# Design review: a nanobody against Tetratricopeptide TPR_4

The target is Tetratricopeptide TPR_4 from *Brevundimonas subvibrioides*.

Target sequence, possibly a single domain: MPEGRWAKILDLASDRAVRRPEIYHATRSGRHPGKLERVKIWRAIGNLTRAGLLTHTRQGFLATDDGRRALREAHRGQNG

Starting nanobody, numbered sequentially along the chain: EVQLVESGGGLVQPGGSLRLSCAASGVTSPLTVMGWFRQAPGKGREFVATHSRFGDSSRTNYADSVKGRFTISRDNAGNSVYLQMNSLRAEDTAVYYCLFLALPVGPDDDAYLYWGQGTQVTVSS

Folding the sequences together gives this model.
């Protein structure tokens, strides 16, 4: 399983749309993350969306074909 | 430090062509997206085109408004992206911004997105 923030977001959003609170809960780094952690997660969502790896639907954020491709390639780099 | 340098803008008549270039330096990653957004006066930035290169796999995406008229391409080895703009229309008038996204591999890494300074494209009779 990918461990970086961008990869965790794309993995969570790969087979269904997910909303920001669910993404935050699933990707935060501890029980009591600070305000900076939330800003970083929101920024990652925005950057992935602008680059076409996520799309914003009425049900939340969903990984695009490109987003799923990035995730698959990241797994290939880890395992060879 | 990542830097993006755009060029190729200018004034052109409707139906004309321009080619935009953008070169990124200071970054290496096997997972990158380069592309173009544009901003007309008084409007937000609008997606134009992207080229994703994830390892050996590459894909292009285009806004519906430019499909068939614009072609994004990328050099084989470097981090330069080009936008060939044909059949230009007045509504293509905007500042065009180069976009670069790098996806580092590792724990706690974010998606890092960078913008160029912009290059003006004006389509006018």
């Amino acid at each position: 399983m990918p461990e970086g923030r961008w990869a965790k977001i794309l993995d969570l959003a790969s087979d269904r749309a997910v909303r920001r609170p669910e993404i935050y809960h699933a990707t935060r780094s501890g029980r009591h993350p600070g305000k900076l952690e939330r800003v970083k997660i929101w920024r990652a969502i925005g950057n992935l969306t602008r680059a076409g790896l996520l799309t914003h639907t009425r049900q939340g954020f969903l990984a695009t074909d490109d987003g799923r491709r990035a995730l698959r390639e990241a797994h290939r780099g880890q395992n060879g | 430090e990542v830097q993006l340098v755009e060029s190729g803008g200018g004034l052109v008549q409707p139906g004309g062509s321009l080619r935009l270039s953008c070169a990124a330096s200071g970054v290496t990653s096997p997972l990158t997206v380069m592309g173009w957004f544009r901003q007309a006066p008084g409007k937000g930035r609008e997606f134009v085109a992207t080229h994703s290169r994830f390892g050996d796999s590459s894909r292009t995406n285009y806004a519906d408004s430019v499909k068939g008229r614009f072609t994004i391409s990328r050099d084989n080895a470097g981090n330069s992206v080009y936008l060939q703009m044909n059949s230009l229309r007045a509504e293509d008038t905007a500042v065009y911004y180069c976009l670069f996204l790098a996806l580092p591999v590792g724990p706690d890494d974010d998606a890092y997105l960078y913008w160029g300074q912009g290059t003006q494209v004006t389509v006018s009779s």

All structures and effects on binding described here are computed, not measured.

## 1. G106Y and D109V

Mutating the binder's CDR3 with G106Y and D109V leaves predicted affinity about level with the starting design, which remains the current lead. The two positions lose their backbone hydrogen bonds to target Gly4 and Arg5, respectively. New contacts may compensate, including a salt bridge from binder Arg59 to target Asp66.

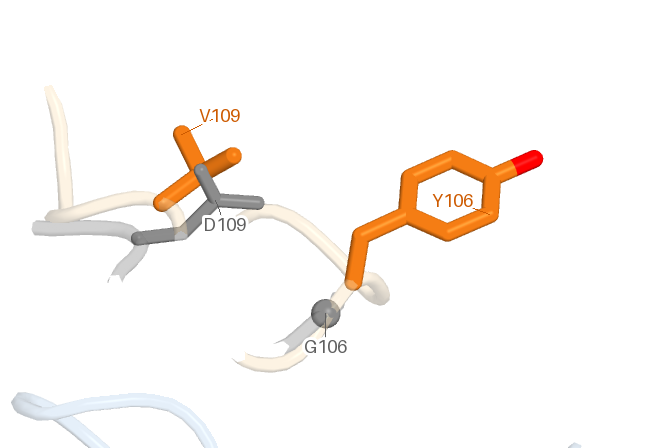
G106Y and D109V, with old side chains gray and new ones orange; target residues, blue in other close-ups, are too distant to appear. Throughout, dashed lines are the polar contacts of just the one model drawn; the discussion ignores those that don't recur across predictions.

## 2. L103W

L103W in CDR3 ranks far worse than the current lead. The original leucine rests against target Trp6 and Leu53, whereas the tryptophan candidate cannot be placed reliably. The larger ring is probably too bulky for this hydrophobic patch.

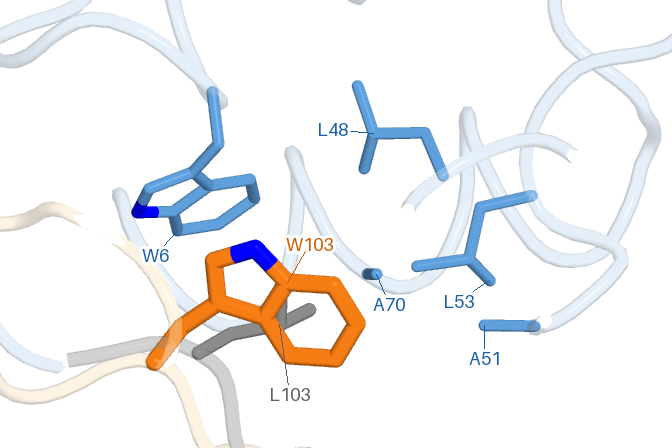
L103W among target Trp6, Leu48, Ala51, Leu53 and Ala70.

## 3. D56R and P104V

Together, D56R in CDR2 and P104V in CDR3 are predicted to strengthen binding, and this candidate becomes the current lead. Binder position 56 has no stable target contact before or after, and valine keeps proline's backbone hydrogen bond to target Trp6. Binder Leu101 gains packing against target Asn47, but the contacts do not reveal which mutation helps.

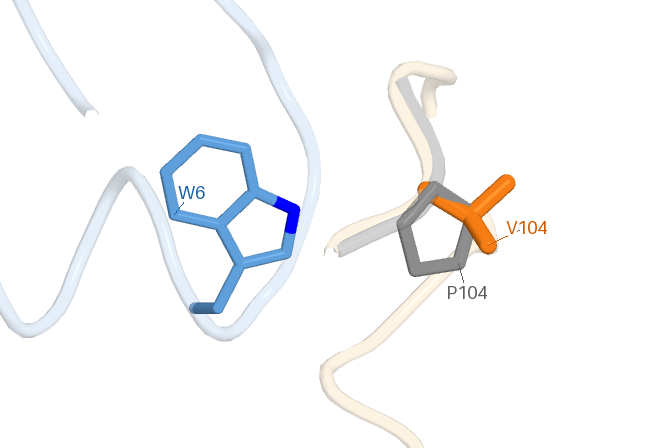
P104V beside target Trp6.

## 4. S52T and D109E

Predicted affinity is lower with S52T and D109E. In CDR2, binder Ser52 hydrogen-bonds to target Asp66 and Arg69; threonine loses those bonds, and binder Ser57 also releases Arg69. Glutamate at 109 preserves the backbone bond to target Arg5. Threonine's extra methyl is therefore the likelier cause, though it is not tested alone.

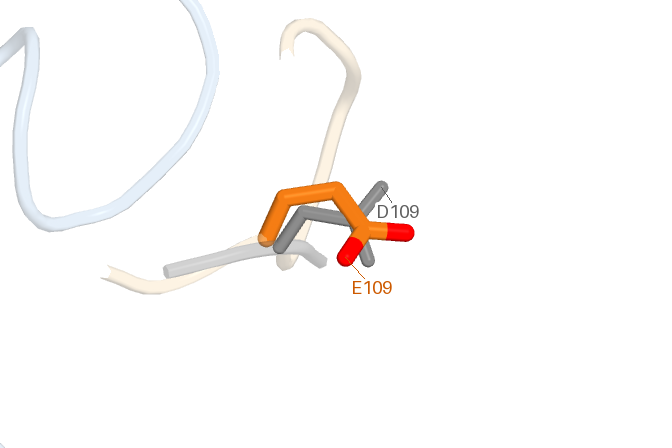
D109E, with no target residue near enough to draw.

## 5. S52Y and L113I

The candidate carrying S52Y and L113I ranks far worse. Tyrosine lies against target Leu53 and Asp66 and bonds to the backbone of target Ala51, but serine's hydrogen bonds disappear, as does the backbone bond from binder Ser57 to target Arg69. Isoleucine in CDR3 still meets target Asn47, so suspicion falls mainly on the tyrosine.

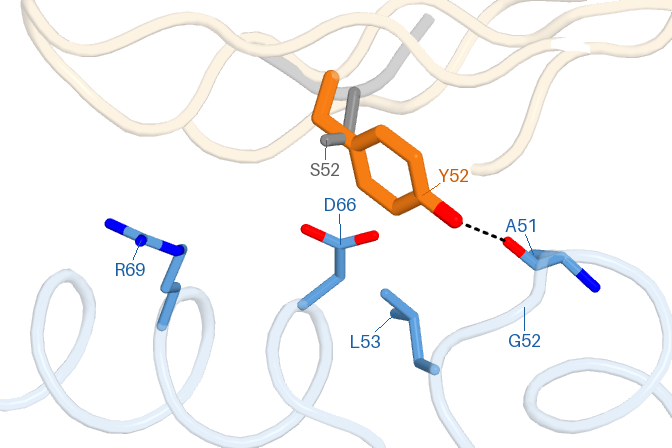
S52Y with target Ala51, Gly52, Leu53, Asp66 and Arg69.

## 6. S52K

On its own, S52K is predicted to weaken binding. Lysine forms a salt bridge with target Asp66, at the expense of the hydrogen bonds linking binder Ser52, Ser57 and Asn61 to target Asp66 and Arg69. This network appears to need a small residue at 52, consistent with the threonine and tyrosine candidates.

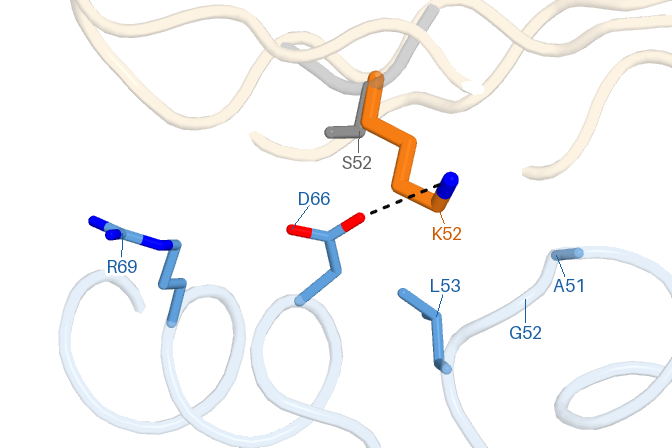
S52K near target Gly52, Leu53, Asp66 and Arg69.

## 7. L113E

L113E gives much lower predicted affinity. Leucine sits against target Asn47 in the current lead, and the glutamate variant yields no dependable binding geometry. Despite nearby target arginines, the site seems to prefer nonpolar packing to an added carboxylate.

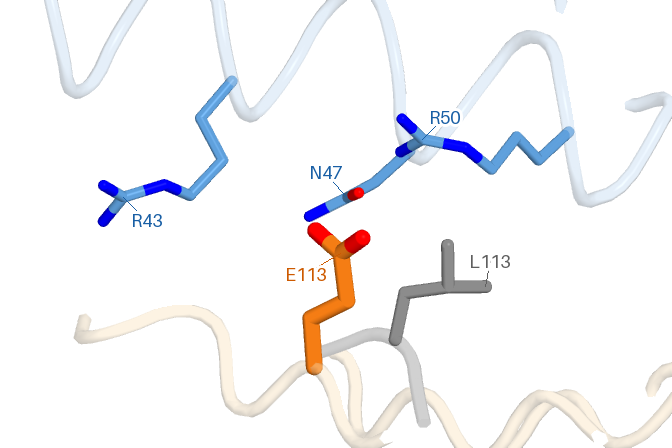
L113E alongside target Arg43, Asn47 and Arg50.

## 8. D110V

D110V in CDR3 is predicted to weaken binding greatly. Aspartate packs against target Arg5 and forms a salt bridge with it, while valine only grazes target Glu3 and Trp6. Binder Leu99 also loses contact with target Arg50. The missing charge pair is the most plausible explanation.

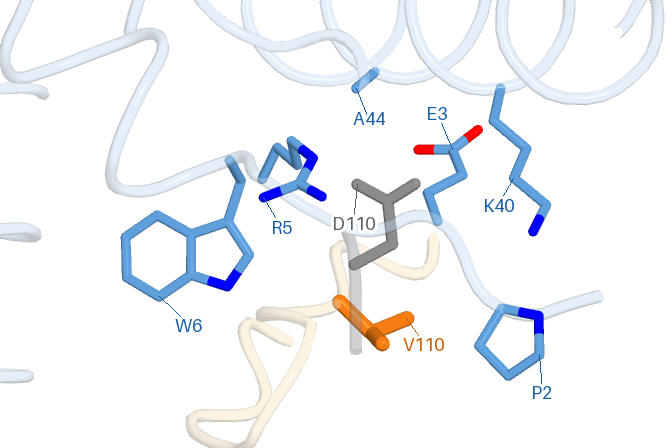
D110V with nearby target residues, including Glu3, Arg5 and Trp6.

## 9. S57T and D108E

S57T with D108E makes little difference to the ranking. Threonine retains a hydroxyl and repeats serine's side-chain and backbone hydrogen bonds to target Arg69. Neither acid at binder position 108 engages the target steadily. Binder Asn61 loses its bond to target Asp66 without evident cost.

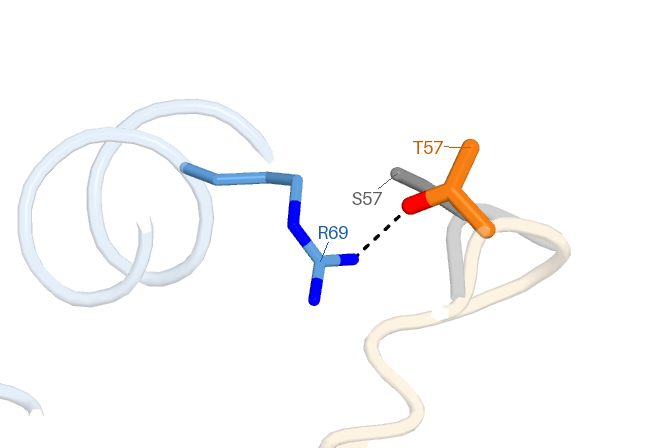
S57T next to target Arg69.

## 10. R59G and L113I

Combining R59G and L113I lowers predicted affinity. Glycine in CDR2 gives up arginine's salt bridges to target Asp65 and Asp66, while isoleucine keeps contact with target Asn47 and adds Arg50. Lost charge pairing, a looser backbone or isoleucine's different branching could each contribute.

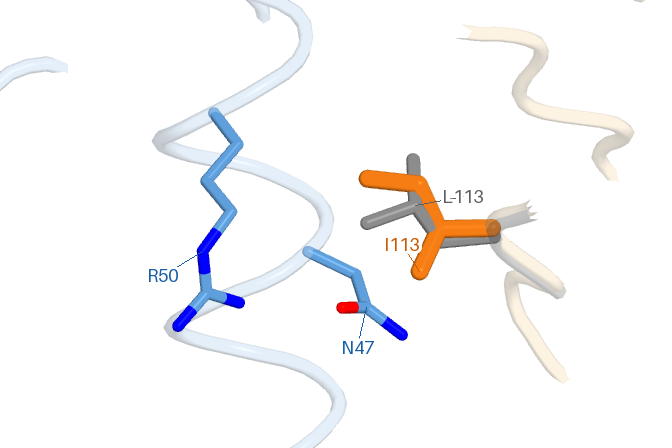
L113I with target Asn47 and Arg50.

## 11. S57T and V104L

Predicted binding is essentially unchanged by S57T and V104L. Threonine again holds target Arg69, and binder Asn61 again releases target Asp66. Leucine keeps the hydrogen bond to target Trp6, which uses the backbone of binder position 104 and so presumably tolerates different side chains.

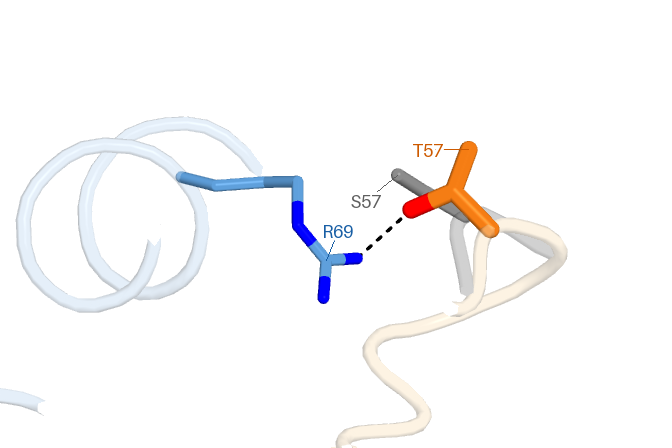
S57T and target Arg69.

## 12. D109G

D109G ranks better and joins D56R and P104V in the current lead. Glycine maintains the backbone hydrogen bond to target Arg5, while binder Pro107 gains packing against target Glu3, and binder Arg59 against target Asp66. Removing the side chain may let CDR3 settle more comfortably along the target's N-terminal segment.

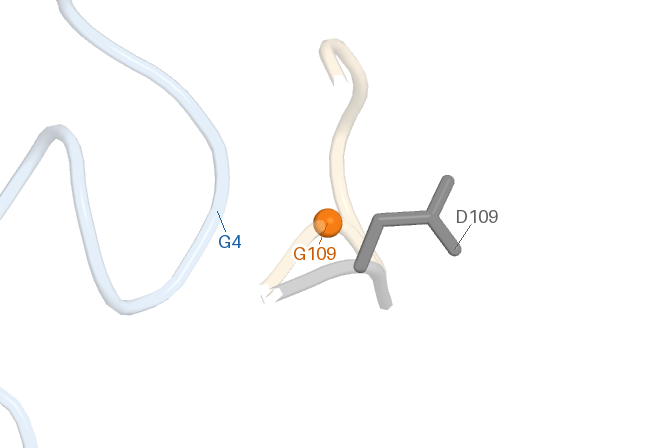
D109G near target Gly4.

## 13. F54D

With F54D in CDR2, predicted affinity is far lower. Phenylalanine covers target Leu53 and a helix face formed by Asp66, Arg69, Ala70 and Glu73. No trustworthy complex emerges for aspartate, which probably both sacrifices that packing and brings negative charge close to the target's acids.

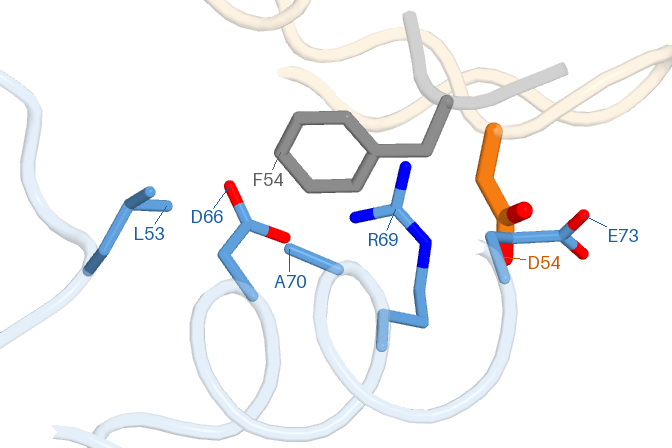
F54D, overlaid on the earlier design's pose, with target Leu53, Asp66, Arg69, Ala70 and Glu73.

## 14. R59V

R59V ranks about even with the current lead. Valine still packs against target Asp66 and Arg69. It drops the salt bridge to Asp66 but also removes a positive charge beside Arg69, and these effects may cancel.

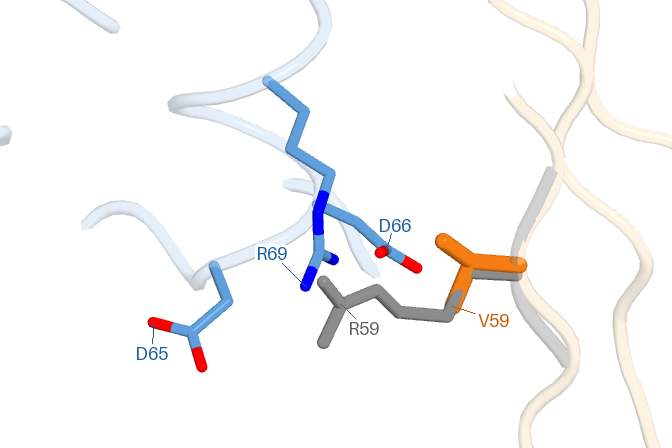
R59V facing target Asp65, Asp66 and Arg69.

## 15. R59H and P107Y

The pair R59H and P107Y has no appreciable effect on predicted affinity. Histidine touches target Asp66 without arginine's salt bridge. In CDR3, tyrosine exchanges proline's packing against target Glu3 for a backbone hydrogen bond to the same residue.

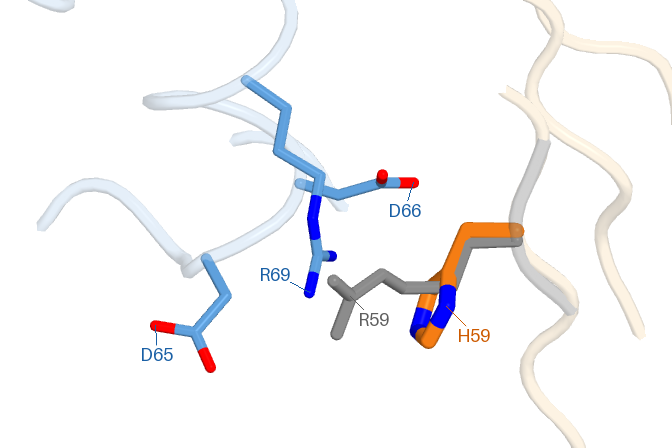
R59H beside target Asp65, Asp66 and Arg69.

## 16. P107R and G109Y

P107R and G109Y together are predicted to weaken binding. Arginine forms a salt bridge with target Glu3, but tyrosine loses glycine's backbone bond to target Arg5, and binder Val105 loses its packing against target Gln78. Bulk at 109 may displace the loop, although the arginine could share the blame.

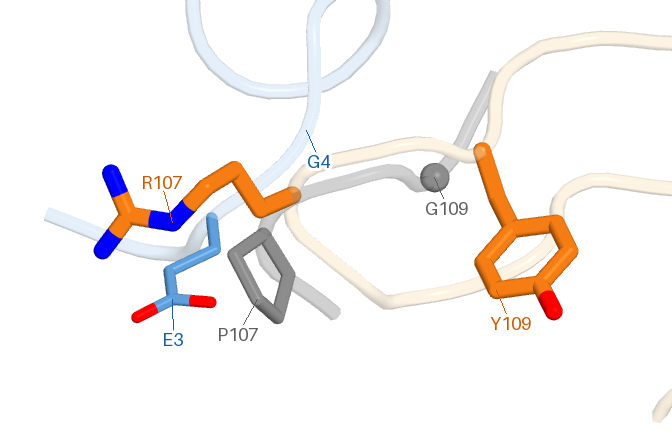
P107R and G109Y with target Glu3 and Gly4.

## 17. F54I and G55S

The candidate with F54I and G55S ranks worse. Isoleucine stays on the target helix but, unlike phenylalanine, does not reach target Leu53. Serine makes firmer contact with target Glu73 than glycine does, while binder Leu31 and Val105 lose target Ala74 and Gln78, respectively. Losing the aromatic ring is a plausible cause, but is not isolated here.

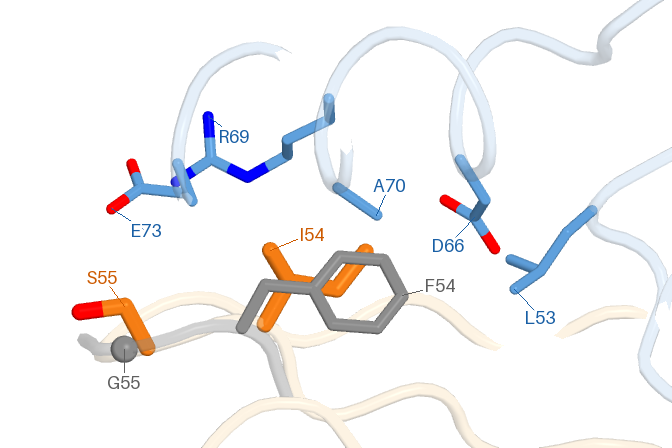
F54I and G55S with target Leu53, Asp66, Arg69, Ala70 and Glu73.

## 18. R59S

Predicted affinity holds steady with R59S. Serine only brushes target Asp66 and Arg69, so arginine's packing and salt bridge appear dispensable in the current lead. That makes lost charge pairing a less convincing explanation for candidate 10.

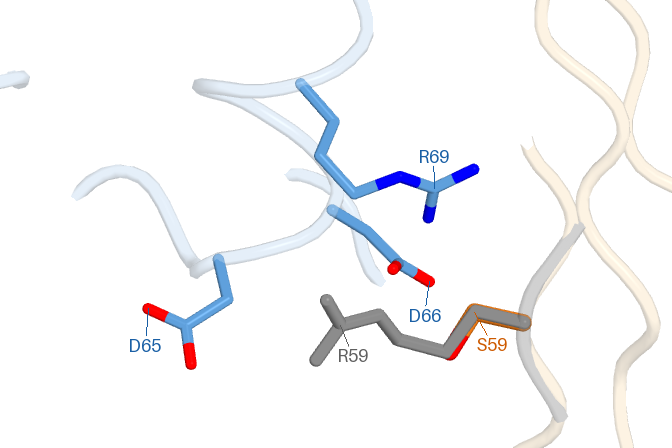
R59S near target Asp65, Asp66 and Arg69.

## 19. S57T and P107K

S57T plus P107K ranks much the same and is not carried forward. Threonine preserves the hydrogen bonds to target Arg69, and lysine lies against target Glu3 as proline does, without forming a salt bridge. The bond from binder Asn61 to target Asp66 is again lost.

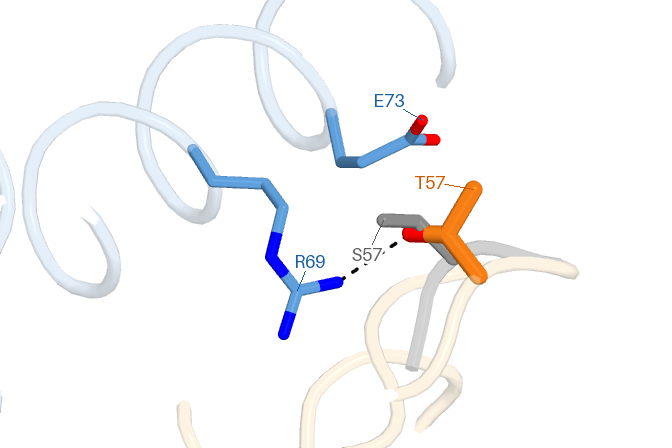
S57T with target Arg69 and Glu73.

## The final design and what the target favors

The best design is candidate 12, which carries D56R, P104V and D109G. It ranks far better than the start, and its interface is predicted with confidence.

Final sequence: EVQLVESGGGLVQPGGSLRLSCAASGVTSPLTVMGWFRQAPGKGREFVATHSRFGRSSRTNYADSVKGRFTISRDNAGNSVYLQMNSLRAEDTAVYYCLFLALVVGPDGDAYLYWGQGTQVTVSS

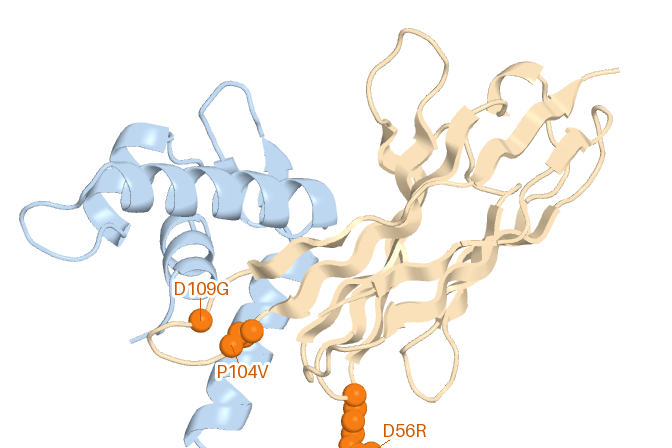
The final complex, with the target pale blue, the binder pale orange and side chains that differ from the start as orange spheres.

In the binder's CDR2, the predictions favor phenylalanine at 54, spanning target Leu53 and the adjacent helix, and a small serine at 52, bonding to target Asp66 and Arg69. Either serine or threonine at 57 holds Arg69. Binder position 59 is permissive, accepting valine, serine or histidine in place of arginine.

In CDR3, they favor leucine at 103 against target Trp6 and Leu53, aspartate at 110 paired with target Arg5, and leucine at 113 against target Asn47 and Arg50. Binder positions 104 and 109 contact the target through their backbones: valine or leucine suits 104, and glycine does best at 109.

The predictions argue against enlarging binder positions 52 or 103, placing an acid at 54 or 113, or replacing the acid at 110 with a nonpolar side chain. Glycine at 59, tyrosine at 109 and isoleucine at 54 or 113 also warrant caution, though each appears only alongside another mutation. Here, preserving existing hydrogen bonds and nonpolar packing is predicted to matter more than adding a salt bridge.